Designing a minibinder against an arabinanase domain-containing protein

An arginine on a helix stands out at a site otherwise built from strands and loops. It belongs to the target, an extracellular endo-alpha-(1->5)-L-arabinanase C-terminal domain-containing protein from Alphaproteobacteria.

Target sequence: MGRLSHHVARLAILPLAALLAAATPAEERAAALSGTWTVDLRVDLADEPYSQPMVLSIAADGAITGSFYNSEILAGRAGSAQGRTCVAFRTTDGQGLYHTSACLVDGKMVGQTWAEGRNFVLPWTATRG

Starting binder, 63 residues: MTEEEIEEMIEMAQKYGFPISIYYILKQVLKAMRRRKHHHHHHHEEEKILRELKEEMEEYLNQ

Every structure and binding outcome described here is computed, not measured. Each step makes substitutions in the best binder so far, called the parent. Residues belong to the binder unless identified as the target's.

1. Consider I25->E with K27->E, which is predicted to worsen binding. The pair replaces a hydrophobic side chain and a positive one on helix 2 with acids. Neither parent nor variant docks reliably, so contacts cannot explain the decline. The starting design remains the parent.

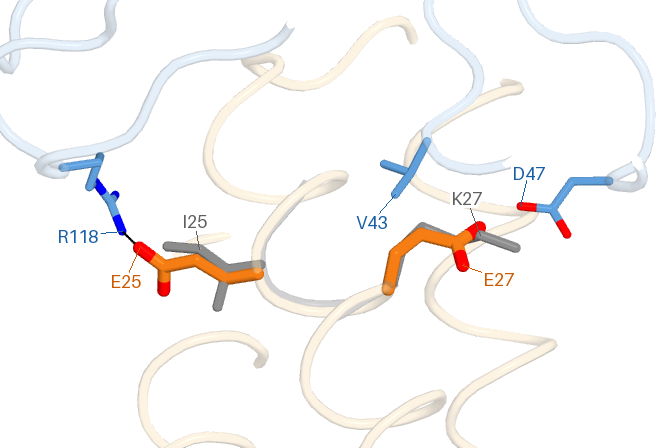
I25->E and K27->E, with old side chains in gray, new ones in orange, and target V43, D47 and R118 in blue. Throughout, dashed lines are the polar contacts of just the one model drawn; a bond that most other predictions lack is treated as absent in the text.

2. The substitution is H43->S. Predicted affinity for the target: maintained. A smaller polar side chain in this loop leaves the binder's placement as uncertain as before, and it is not kept.

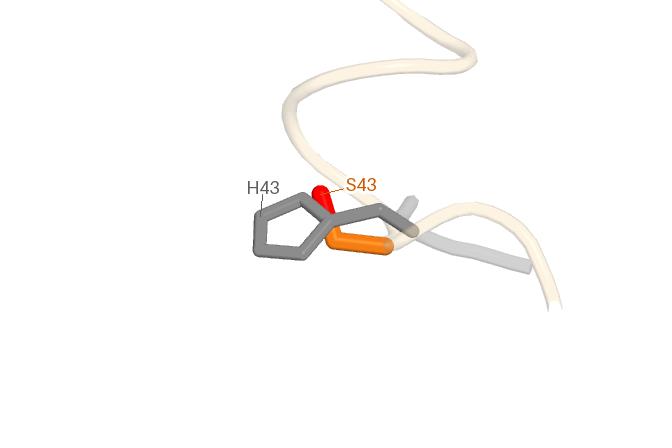
H43->S, with no target residue near enough to draw.

3. Note that P19->L with I25->V is expected to leave the strength of the complex about the same. Leucine lifts proline's restraint on a loop, and valine trims a side chain on helix 2, but no definite binding mode emerges. The parent stays.

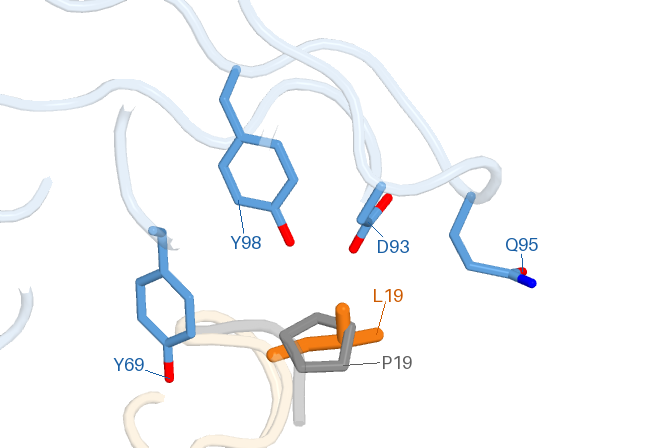
P19->L with target Y69, D93, Q95 and Y98.

4. Judged against the parent, L53->E confers diminished predicted binding. A charge in place of leucine on helix 3 might disturb the binder's own packing, though there are no trustworthy contacts to explain the result. The substitution is dropped.

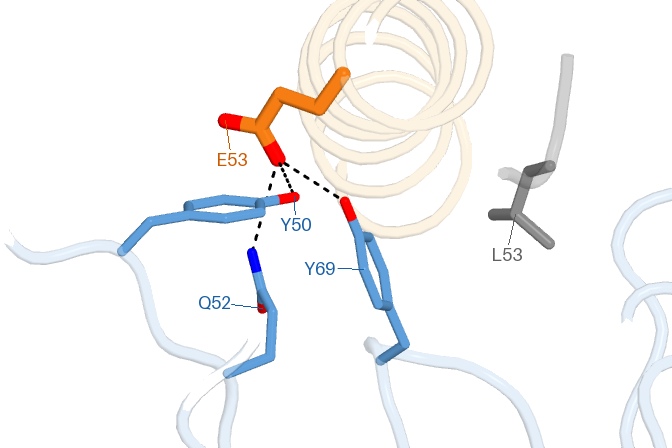
L53->E with target Y50, Q52 and Y69, the old binder overlaid on the new pose.

5. S21->L with Y24->L appears to impair modelled binding. Both helix 2 positions lose a hydroxyl, and position 24 also loses its ring. With the docking still unresolved, neither leucine can be singled out, and both are discarded.

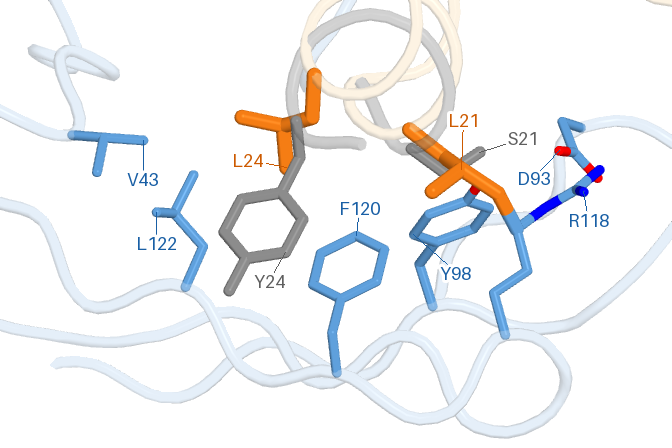
S21->L and Y24->L with target V43, Y98, R118, F120 and L122.

6. With A13->Y, S21->M and Y24->F, the binder is predicted to underperform the parent. Extra bulk on helices 1 and 2, along with the removal of hydroxyls, yields no settled interface from which to read a cause. The parent is retained.

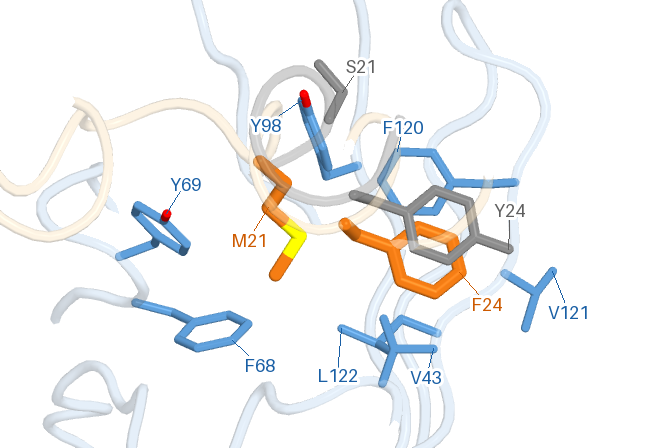
S21->M and Y24->F with target V43, Y69, Y98, F120 and L122.

7. Consider P19->Y with S21->F, which worsens computed binding. Aromatic rings around the start of helix 2 offer more hydrophobic surface, but such surface helps only where it fits. The complex remains too uncertain to interpret, and the pair is set aside.

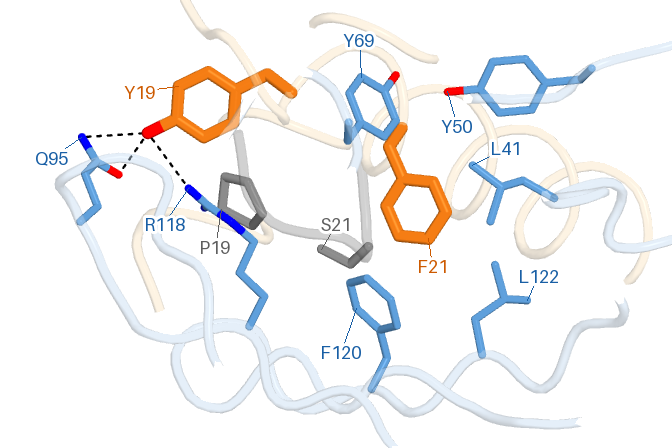
P19->Y and S21->F with target Y50, Y69, R118 and F120, the old binder overlaid on the new pose.

8. The substitution is I20->L. Predicted affinity for the target: greatly improved. The binder now takes up a well-defined position. L20, on helix 2, nestles against target Y69, Y98, F120 and L122 and makes a backbone hydrogen bond to target Y69. Isoleucine and leucine are the same size, so shape is the likely cause: leucine branches farther from the backbone, which suits a helix and may fit this largely aromatic patch better. This variant becomes the parent.

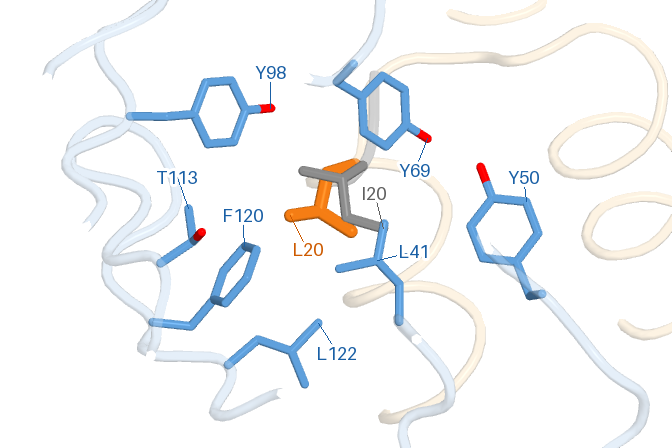
I20->L with target Y69, Y98, F120 and L122.

9. Note that G17->A with S21->A is expected to strengthen the complex. Loop residue 17 only grazes target Q52 and Y69, and as alanine also brushes target Y50. Residue 21 gives up serine's hydrogen bond to target Y98 but keeps the backbone one, and its packing spreads from target R118 to target Y98 and F120 as well. L20 gains contact with target T113 and loses its backbone bond to target Y69. A methyl group may suit the nearby rings better than a hydroxyl, although neither substitution is tested alone. Both are carried forward.

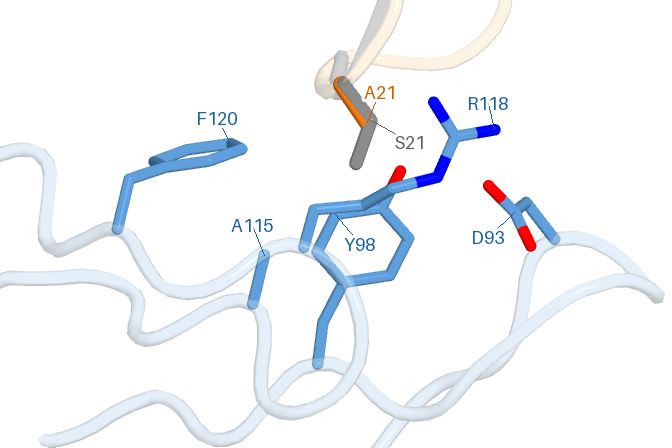
S21->A with target Y98, R118 and F120.

10. Judged against the parent, V29->T confers no appreciable change in predicted binding. The two side chains are alike in shape, and neither makes lasting contact with the target from this spot on helix 2, which probably explains the indifference. V29 stays.

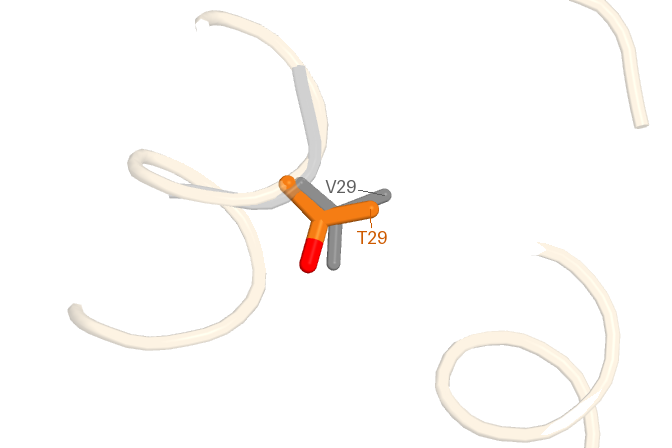
V29->T, with no target residue within drawing range.

11. F18->M with R34->K appears to improve modelled binding. Loop residue 18 keeps its backbone hydrogen bond to target Y69, and residue 34 has no persistent target contact in either form. The differences lie elsewhere: Y23 gains hydrogen bonds to the backbone of target L41 and V43 and rests against the latter, while Q14 loses its bond to the backbone of target P49. This suggests an indirect effect on how the binder sits, which cannot be assigned to either substitution. Both enter the parent.

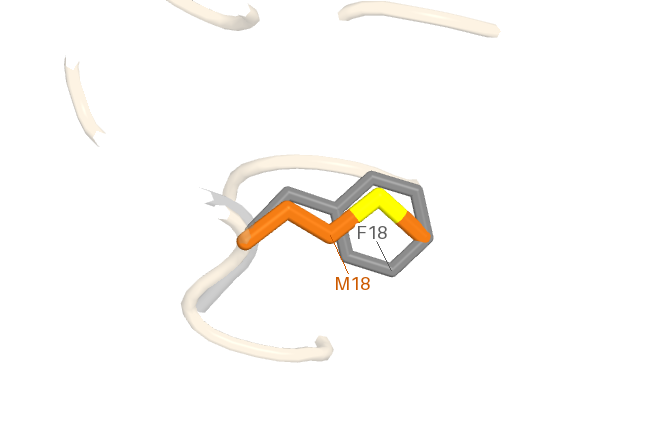
F18->M, with no target residue close enough to show.

12. With A17->S, A21->E and Y24->D, the binder is predicted to fall far below the parent, and it no longer docks reliably. In the parent, A17 only skims the target, but A21 lies against target Y98, R118 and F120, and Y24 covers target V43, F120 and L122. Burying acids on this mostly nonpolar surface would cost them their bound water, a plausible reason for the loss, though the effects are not separated. None of the substitutions is kept.

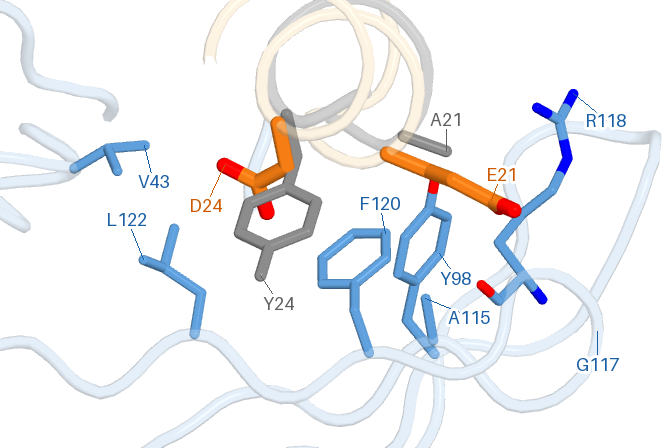
A21->E and Y24->D with target V43, Y98, R118, F120 and L122, the variant overlaid on the parent's pose.

13. Consider Q28->Y with E56->D, which sharply worsens predicted binding. Q28 lightly touches target V43, whereas Y28 finds no steady partner. On helix 3, D56 preserves the salt bridge that E56 makes with target R118. Y23, however, loses its hydrogen bonds to the backbone of target L41 and V43, and its packing against the latter. The bulkier ring or the shorter acid may shift the binder enough to dislodge Y23. The parent stands.

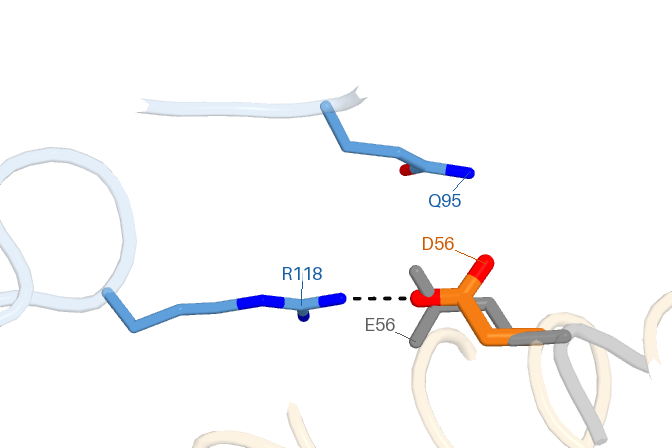
E56->D with target Q95 and R118.

14. The substitutions are A21->Y, Y23->E and K31->H. Predicted affinity for the target: much worse. Y21 adds a hydrogen bond to target R118 but no longer packs against target Y98, though the backbone bond survives. E23 retains only the contact with target Y50, giving up tyrosine's hold on target L41 and V43. H31 touches target V43 in place of lysine's salt bridge to target D44, and L20 slips off target T113 and L122. These scattered losses probably outweigh the gains, and the set is rejected.

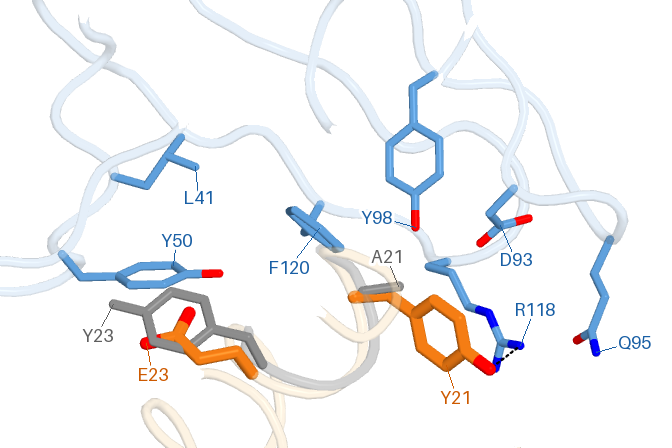
A21->Y and Y23->E with target L41, Y50, Y98, R118 and F120.

15. Note that Q14->K, K27->V and H43->N together are expected to strengthen the complex. On helix 1, K14 keeps glutamine's contact with target Y50 and restores the hydrogen bond to the backbone of target P49. V27 still meets target V43 but cannot make lysine's salt bridge to target D47. K31 takes up that bridge and also reaches target V43. N43, like the histidine before it, has no stable target contact. Y23 gains packing on target L41 while letting go of target V43, and L20 loses target L122. The gain may reflect a better fit along the target's acidic loop, but no single substitution can take the credit. All three are adopted.

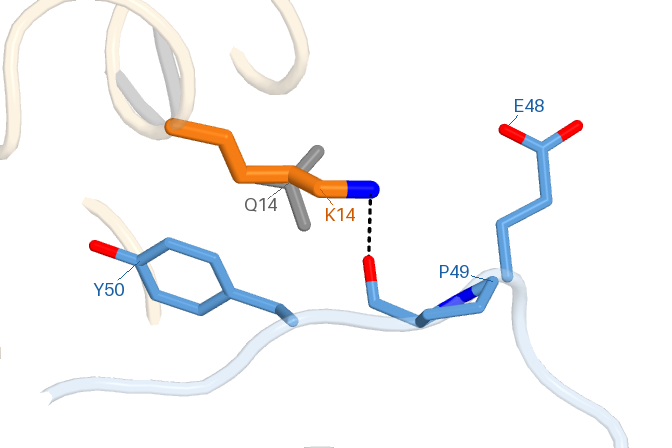
Q14->K with target E48, P49 and Y50.

16. Judged against the parent, L20->F, Y24->F and K31->Y confer greatly diminished predicted binding. F20 keeps leucine's neighbours and adds target F68 and F120, and F24 touches the same residues as tyrosine does. Y31 stays against target V43 but trades salt bridges with target D44 and D47 for a hydrogen bond to the latter. K14, A21 and Y23 lose their hydrogen bonds to target P49, Y98 and L41, respectively. The larger ring at position 20 may wedge the surfaces apart, and the lost charge may add to the cost. The parent is kept.

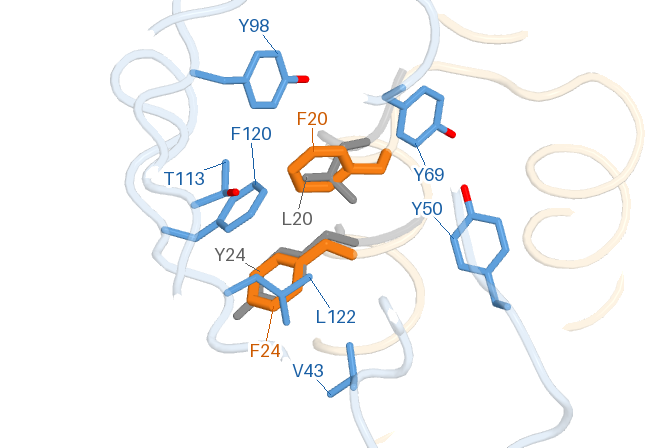
L20->F and Y24->F with target V43, Y69, Y98, T113, F120 and L122.

The best design comes from step 15 and is predicted to bind far better than the start. It carries Q14->K, G17->A, F18->M, I20->L, S21->A, K27->V, R34->K and H43->N.

Final sequence: MTEEEIEEMIEMAKKYAMPLAIYYILVQVLKAMKRRKHHHHHNHEEEKILRELKEEMEEYLNQ

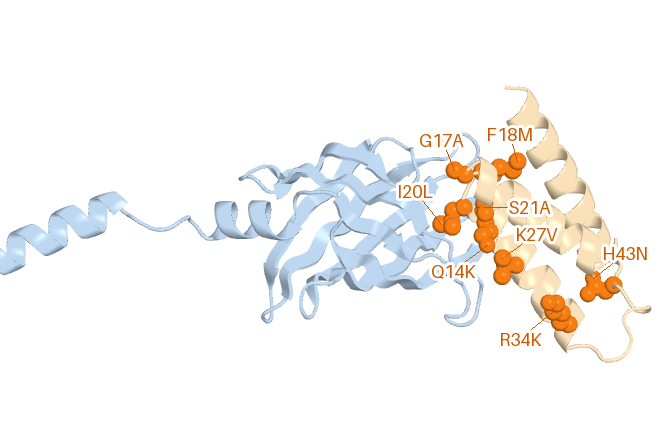
The final complex, with the target in pale blue, the binder in pale orange, and side chains that differ from the start as orange spheres.

The predictions favor a binder that lays helix 2 across the target's hydrophobic patch. The clearest preference is for leucine over isoleucine at position 20, against target L41, Y69, Y98 and T113. The other preferences are inferred from grouped substitutions and final contacts. A small alanine at 21 fits beside target R118 and F120, with a backbone bond to target Y98. Tyrosine at 23 bonds to the backbone of target L41 and rests on target Y50. Tyrosine at 24 covers target V43, F120 and L122, and valine at 27 adds to the packing on target V43.

Around this centre, the models favor complementary charges: lysine at 31 for target D44 and D47, and glutamate at 56 for target R118, the helical arginine, which I25 also touches. K14 holds target P49 and Y50, the backbone of M18 bonds to target Y69, and P19 lies against target D93.

The predictions disfavor combinations that put acids at 21, 23, 24 or 25, add bulk at 20 or 21, or remove the charge at 31. They also disfavor an acid at 53 and the pairing of Y28 with D56. New contacts appear to be a poor trade when they come at the cost of the hydrogen bonds and salt bridges that seat the helix.